Reading the interface between a minibinder and an AsnC family regulator

A tyrosine stands on a helix beside an exposed strand edge, offering a partner both an aromatic ring and a hydroxyl group. It belongs to our target, an AsnC family transcriptional regulator from Pseudomonas.

Target sequence: MRKLERRGVIRGYGAIIDQHKVAPGVSLLVLAALSNQSGRAAQKAFEATLHNCPEVHECQLISGHFDYSLRLHCRDMEHYRLLSERWMNDDTLHIDKLVAHPVLAEVKTMAR

Starting 75-residue minibinder: GPLKTNRIIFHGKTEETQKKFKKEAKELFKALQEAAKRLGNFKVYYTEGPPNENGDIDFILDIIYDPDKKPKKEN

The predicted pose of the binder on its target:
């Protein structure tokens, strides 16, 4: 039982994340759905814009009701609000929906 | 055209995180209401979901944009 109690205090992000390379802030998992009528040109525009966005650490085309899964790192939720507002107002991105989940902990991740 | 949405979900699993996230979600909601009034191209809604089978509570912000409107000048 002492092992489990000690694990309850230990936050994995300290052991998993190289703190010299990671800025303080909030990480988010964001799901994005593009317009059904946007086609491949819209996908290319979305991917190019997000690829050049320093807050976007991962961007994956996924199956299901959403087209992309993003991993973001922002200073705080206001930073995410402004970034996502800019994306939603950019008609070249064709974003219909964003769903954002602030990340509470990194339980397991792959070192890069 | 059709409305665009940005949903932000704070998921509270413990009494402590539920209290913290309710406060954070309500503060962000107030800031978004002020921005919506200034910018004019979106509306914001706050929803607190019922506890799920584990007692978890979601605190949800929905930002609804009219894609036919442009924001007023952002400062």
């Amino acid at each position: 039982m002492r092992k489990l109690e000690r694990r309850g205090v230990i936050r994995g992000y300290g052991a998993i994340i190289d703190q010299h390379k990671v800025a303080p802030g909030v990480s988010l998992l964001v799901l994005a759905a593009l317009s059904n009528q946007s086609g491949r040109a819209a996908q290319k525009a979305f991917e190019a814009t997000l690829h050049n966005c320093p807050e976007v650490h991962e961007c994956q085309l996924i199956s299901g009701h959403f087209d992309y899964s993003l991993r973001l790192h922002c200073r705080d939720m206001e930073h995410y609000r402004l970034l996502s507002e800019r994306w939603m107002n950019d008609d070249t991105l064709h974003i219909d929906k964003l769903v954002a989940h602030p990340v509470l902990a990194e339980v397991k991740t792959m070192a890069r | 055209g059709p409305l665009k949405t940005n949903r932000i979900i704070f998921h509270g699993k413990t009494e402590e995180t539920q209290k913290k996230f309710k406060k954070e979600a309500k503060e962000l909601f107030k800031a978004l209401q002020e921005a919506a009034k200034r910018l004019g191209n979106f509306k914001v809604y706050y929803t607190e979901g019922p506890p799920n089978e584990n007692g978890d509570i979601d605190f949800i912000l929905d930002i609804i944009y009219d894609p036919d409107k442009k924001p007023k000048k952002e400062n």

Every structure and binding verdict here comes from computation, with no experiment behind it.

At the start, the binder's first strand pairs with the target strand at Asp96, Leu98 and Ala100, and its side chains reach that tyrosine, Tyr80. The binder's first helix rests against target Met77 and Arg81. Each round makes substitutions in the best design so far, called the reference, and is compared with it.

Suppose we change binder alanine 31, a helix residue with no lasting target contact, to serine. Would that be an upgrade for binding?

Prediction: Yes, an upgrade. Ser31 hydrogen bonds to target Glu78, and binder Leu28 now leans on target Arg81. The hydroxyl probably supplies a polar partner while adding little bulk. Ser31 joins the reference.

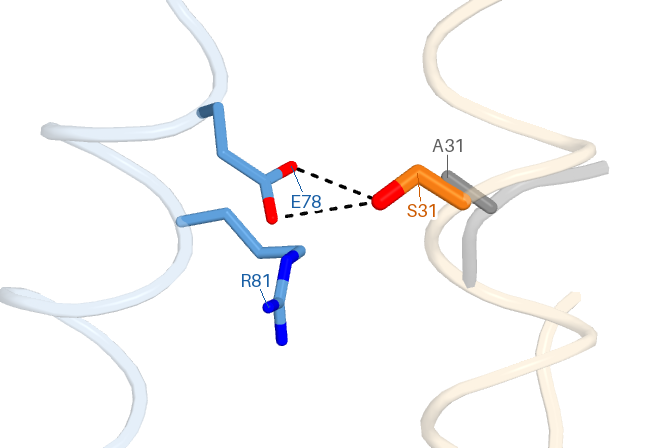
Alanine 31 to serine, with the old side chain gray, the new one orange, and target Glu78 and Arg81 blue. The close-ups each come from a single predicted structure, whose polar contacts are dashed; the text counts only contacts that most of the models share.

On the binder's first strand, Asn6 hydrogen bonds to target Tyr80 and Ser84 and touches Leu98. Is asparagine 6 to histidine likely to harm binding?

Prediction: No, it is likely beneficial. His6 gives up Ser84, but keeps the other contacts and also lies against Tyr80. A ring that can both pack and hydrogen bond may suit this spot. Elsewhere, binder Lys4 gains a bond to the target Met88 backbone, binder Ser31 bonds to target Arg81, and binder Leu39 meets target Glu85, while binder Ile8 leaves target Met77. His6 is carried forward.

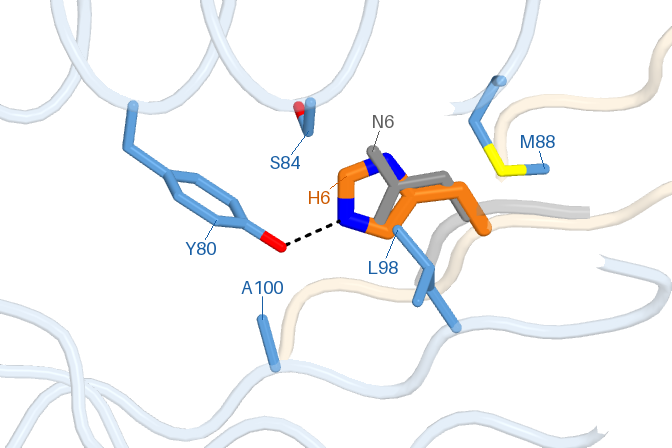
Asparagine 6 to histidine, with target Tyr80, Ser84 and Leu98.

Binder Lys4 touches target Met88 and bonds to its backbone, while binder Ile9 pairs with target Ala100 and touches His101. Does lysine 4 to tyrosine, together with isoleucine 9 to leucine, improve or worsen binding?

Prediction: It worsens it greatly. The binder can no longer be placed reliably, so there are no new contacts to read. Either substitution might unsettle the paired strand, and neither is kept.

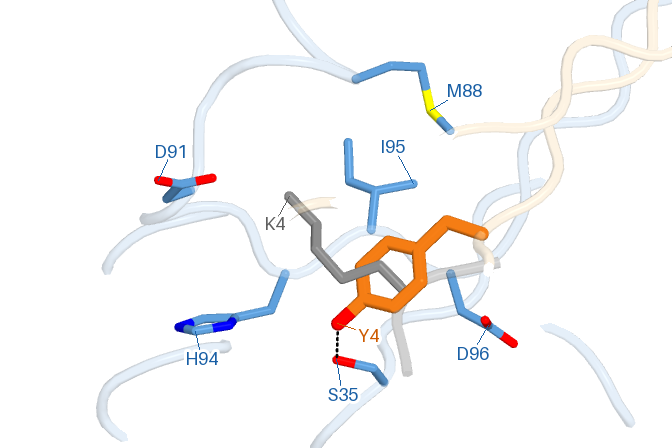
Lysine 4 to tyrosine, with target Met88, Asp91 and Asp96.

Binder Thr5 pairs through its backbone with target Asp96 and Leu98. If we skip threonine 5 to histidine, do we miss a better binder?

Prediction: No, it binds about the same. His5 makes the same backbone bonds, which probably explains why this side-chain swap matters little. The reference keeps Thr5.

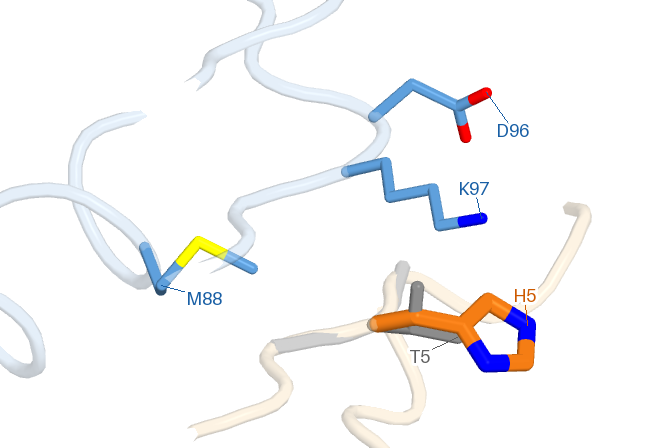
Threonine 5 to histidine, with target Met88, Asp96 and Lys97.

Binder Lys13, in a loop, has no regular target partner, and binder Leu39, on the helix, rests on target Glu85. Should we expect lysine 13 to leucine plus leucine 39 to glutamate to boost binding?

Prediction: Yes, a boost is likely. Leu13 settles on target Ile10, and binder His11 reaches target Leu104. Glu39 sits close to the likewise negative Glu85. The added packing may outweigh that repulsion, though this round cannot separate the substitutions. Both enter the reference.

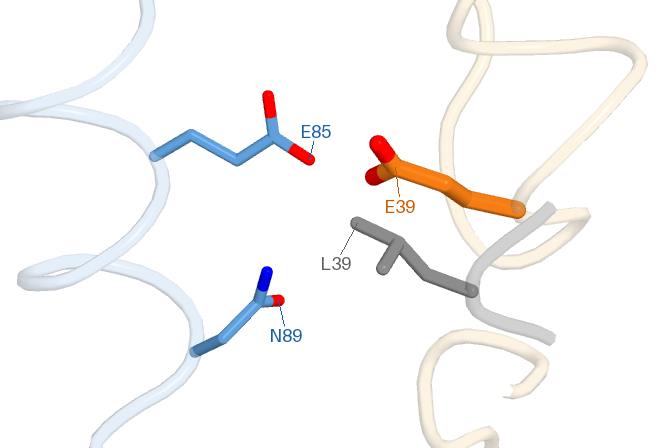
Leucine 39 to glutamate, with target Glu85 and Asn89.

Binder Ile8, on the strand, touches target Tyr80 and Ala100, and binder Glu39 neighbors target Glu85. Is isoleucine 8 to phenylalanine with glutamate 39 to proline enhancing, neutral or detrimental for affinity?

Prediction: Detrimental. Phe8 touches target Met77 and Tyr80 but leaves Ala100, and Pro39 has no lasting contact. Binder Ile9 gains target Val99, and binder Arg38 no longer crowds the like charge of target Arg81, so the contacts alone explain little. Proline may disturb the helix, or phenylalanine may be too bulky. The reference stands.

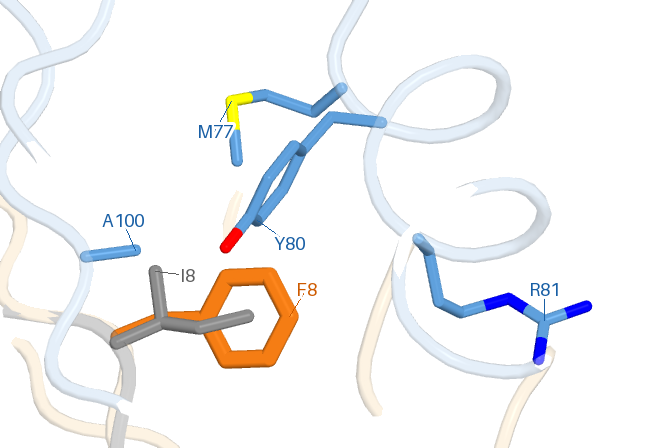
Isoleucine 8 to phenylalanine, with target Met77, Tyr80 and Ala100.

Early in the binder helix, Glu16 forms a salt bridge with target Arg11. Suppose we change glutamate 16 to lysine. Is that an upgrade?

Prediction: No, more of a wash. Lys16 finds no steady partner, suggesting that the lost bridge contributes little, as is common for charge pairs exposed to water. Glu16 stays.

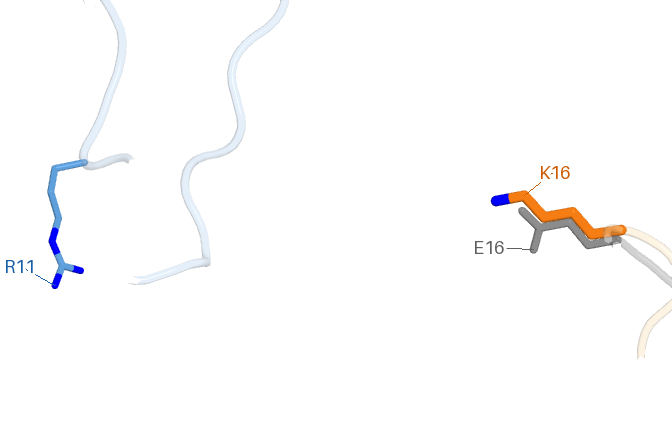
Glutamate 16 to lysine, with target Arg11.

Binder Arg7 pairs through its backbone with target Leu98 and Ala100, while binder loop residue Asp56 just grazes the target's own Arg7. Is arginine 7 to tyrosine plus aspartate 56 to lysine likely to be harmful?

Prediction: Yes, likely harmful. Tyr7 keeps the pairing and adds contact with target Lys97 and Val99, but Lys56 holds nothing and binder His11 loses target Leu104. A positive charge near target Arg7 could be unwelcome, although the tyrosine may equally be responsible. Neither is kept.

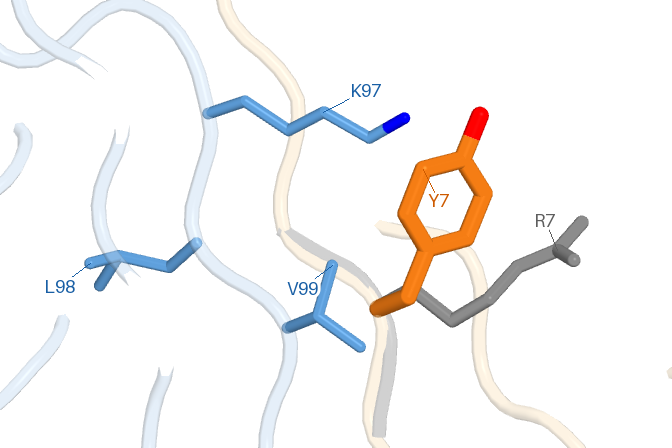
Binder arginine 7 to tyrosine, with target Lys97, Leu98 and Val99.

Binder His6 bonds to target Tyr80 and nestles against it and Leu98, and binder Glu16 bridges to target Arg11. Does histidine 6 to glutamate with glutamate 16 to lysine improve or worsen binding?

Prediction: It worsens it sharply. The binder shifts and neither new residue holds the target. Binder Ile8 loses target Ala100, and binder His11 loses target Leu104. Since Lys16 alone is neutral, Glu6 is the likely cause, perhaps because a charge is costly in this largely nonpolar niche. The reference is unchanged.

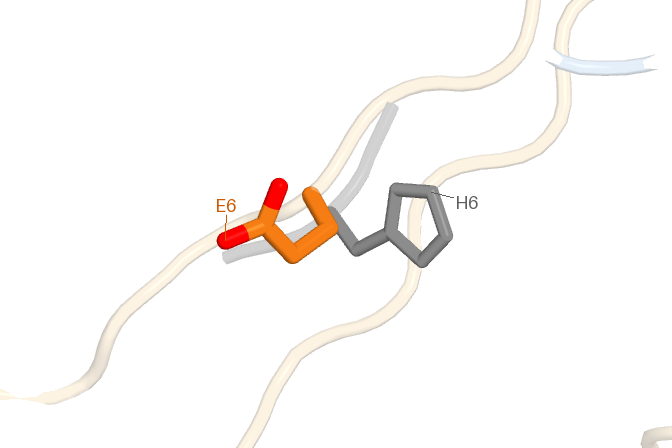
Histidine 6 to glutamate, with the old binder laid onto the new pose and no target residue near enough to draw.

Binder Ser31 hydrogen bonds to target Glu78 and Arg81, and binder Glu39 lies near target Glu85. If we pass over serine 31 to glutamate with glutamate 39 to histidine, do we miss a better binder?

Prediction: No, binding declines, and the pair is dropped. Glu31 forms a salt bridge with Arg81 but also approaches the negative Glu78, while His39 makes no lasting contact. A small hydroxyl may serve these opposite charges better than a carboxylate, though His39 could share the blame.

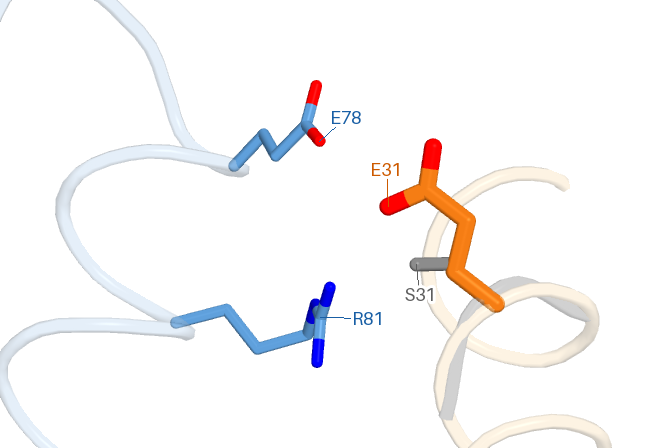
Serine 31 to glutamate, with target Glu78 and Arg81.

Binder Thr5 pairs with target Asp96 and Leu98, and binder His6 engages target Tyr80 and Leu98. Should we expect a boost from threonine 5 to tryptophan plus histidine 6 to tryptophan?

Prediction: No, expect a steep decline. Trp5 keeps the pairing and touches target Lys97 and Val99. Trp6 spreads over target Tyr80, Arg81, Ser84, Met88 and Leu98, and binder Ile8 regains target Met77. Yet the hydrogen bond to Tyr80 is gone. That loss, or crowding by either ring, may outweigh the extra contact. Both are discarded.

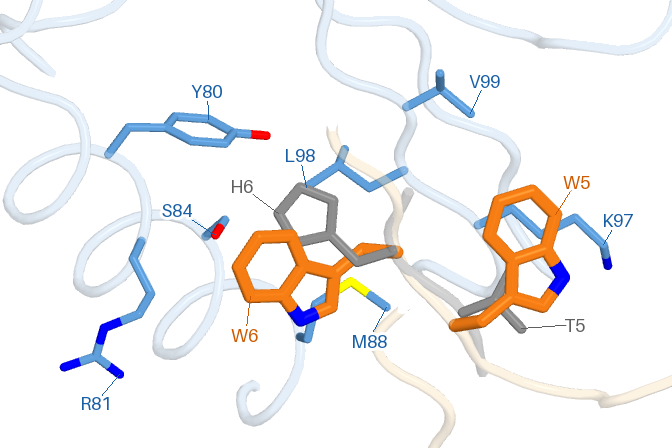
Histidine 6 and threonine 5 to tryptophan, with target Tyr80, Met88, Lys97, Leu98 and Val99.

Binder Lys4 bonds to the target Met88 backbone and lies along Met88 and Asp96. Would you classify lysine 4 to arginine as enhancing, neutral or detrimental?

Prediction: Neutral. Arg4 preserves those contacts and adds a bond to the target Ile95 backbone. Either long, positive side chain seems able to do the job, and Lys4 remains.

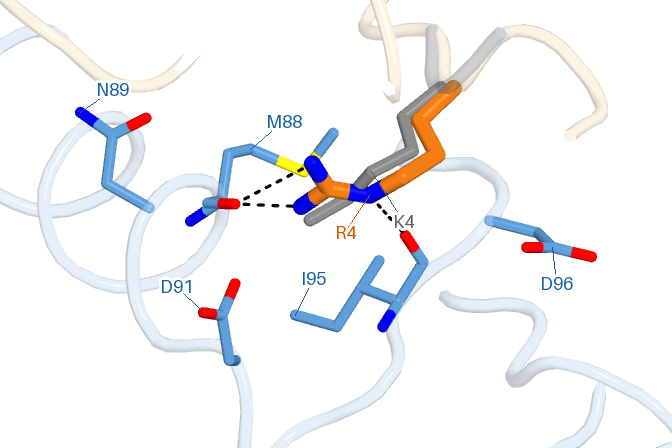
Lysine 4 to arginine, with target Met88, Ile95 and Asp96.

Binder His6 holds target Tyr80 and Leu98, and binder Leu13 covers target Ile10. Suppose we change histidine 6 to leucine and leucine 13 to lysine. Would that be an upgrade?

Prediction: No, a large downgrade. No trustworthy arrangement of the complex emerges. A leucine side chain cannot hydrogen bond to Tyr80, and lysine probably forfeits the Ile10 contact, so both may contribute. The reference holds.

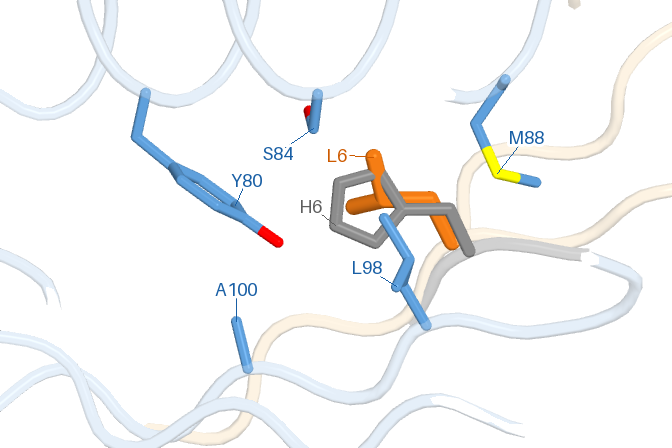
Histidine 6 to leucine, with target Tyr80, Met88 and Leu98.

Binder Glu39 still faces the like charge of target Glu85. Is glutamate 39 to lysine likely to harm binding?

Prediction: No, it is likely neutral. Lys39 turns the repulsion into a salt bridge without a clear gain, possibly because water screens charges here. Glu39 is retained.

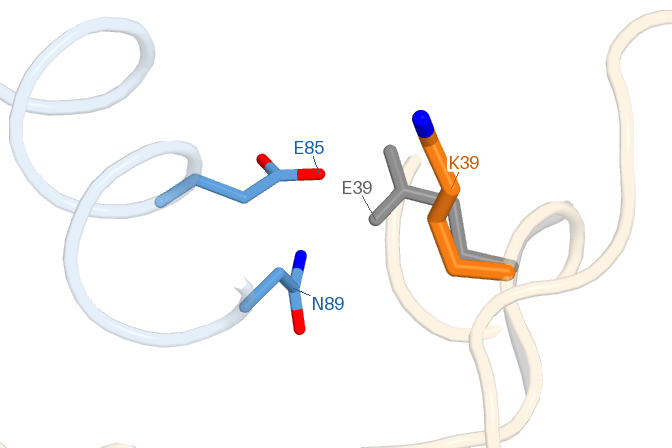
Glutamate 39 to lysine, with target Glu85 and Asn89.

Binder His6 bonds to target Tyr80 while touching both it and Leu98. Does histidine 6 to valine, on its own, improve or worsen binding?

Prediction: It worsens it. Val6 touches target Met88 and Leu98 but lets go of Tyr80, and binder Lys4 loses its bond to the Met88 backbone. Binder Arg7 and Ile8 pick up target Val99 and Met77, respectively, without making up the difference. This lone substitution supports the inference that position 6 does best when it both bonds to and packs against Tyr80. His6 stays.

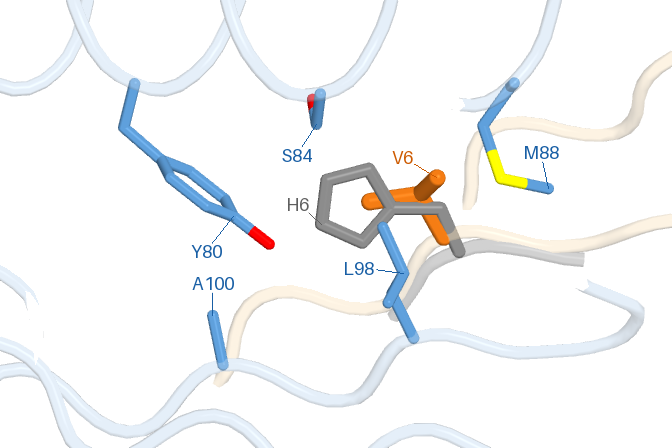
Histidine 6 to valine, with target Tyr80, Met88 and Leu98.

Binder Glu16 pairs its charge with target Arg11. If we leave out glutamate 16 to glycine, do we miss a better binder?

Prediction: No, it binds about the same. Gly16 has no lasting target contact, again suggesting that the bridge is dispensable. The reference keeps its glutamate.

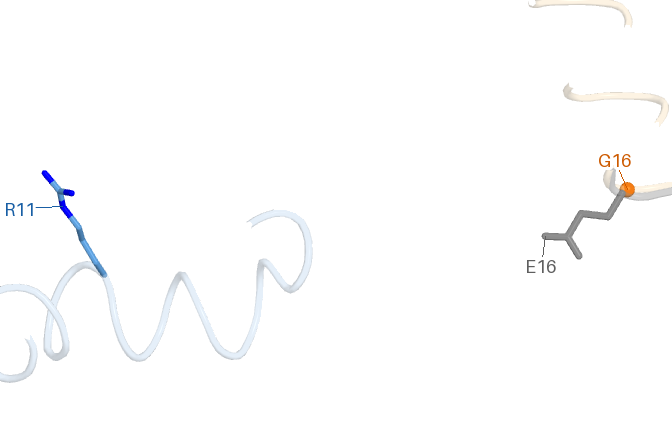
Glutamate 16 to glycine, with target Arg11.

With binder Glu39 beside target Glu85, should we expect glutamate 39 to aspartate to boost binding?

Prediction: No, expect little change. The shorter Asp39 still places a negative charge near Glu85, so the chemistry is probably much the same. It is not adopted.

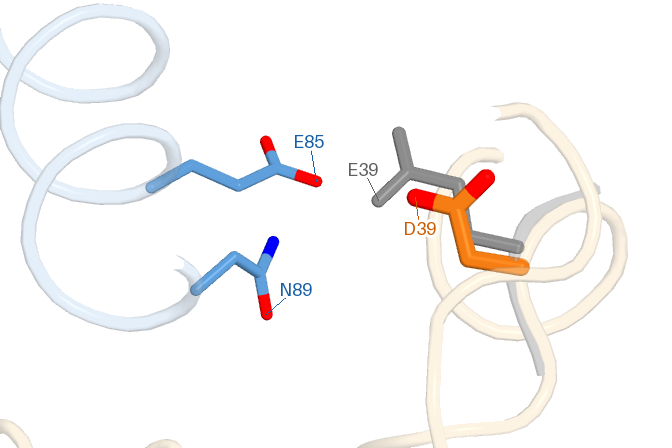
Glutamate 39 to aspartate, with target Glu85 and Asn89.

The best design overall carries asparagine 6 to histidine, lysine 13 to leucine, alanine 31 to serine and leucine 39 to glutamate. It is predicted to bind far better than the start, and its interface is modelled with confidence.

Final sequence: GPLKTHRIIFHGLTEETQKKFKKEAKELFKSLQEAAKREGNFKVYYTEGPPNENGDIDFILDIIYDPDKKPKKEN

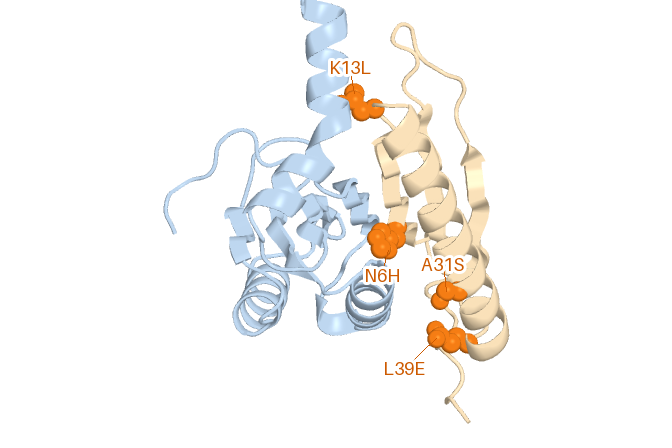
The final complex, with the target pale blue, the binder pale orange, and side chains that differ from the start as orange spheres.

The predictions favor a binder whose strand pairs with target Asp96, Leu98 and Ala100 through the backbone of positions 5, 7 and 9. On that strand they favor histidine at 6, bonding to and resting against target Tyr80, and lysine or arginine at 4, reaching the target Met88 backbone. On the helix, they favor a small hydroxyl at 31 between target Glu78 and Arg81.

Nonpolar binder side chains surround these anchors in the best model: Ile8 on target Tyr80, Phe10 and Leu28 on target Met77, Phe21 on target Leu104, and Leu13 on target Ile10, though none is tested alone. Charge at binder positions 16 and 39 appears to matter little.

The predictions argue against giving up the Tyr80 hydrogen bond, whether for valine or, in combined substitutions, for an acidic, bulky or other nonpolar side chain. Aromatic rings at binder positions 4, 5, 7 and 8, glutamate at 31 and proline at 39 also deserve caution, although each fares poorly only in a round that includes another substitution.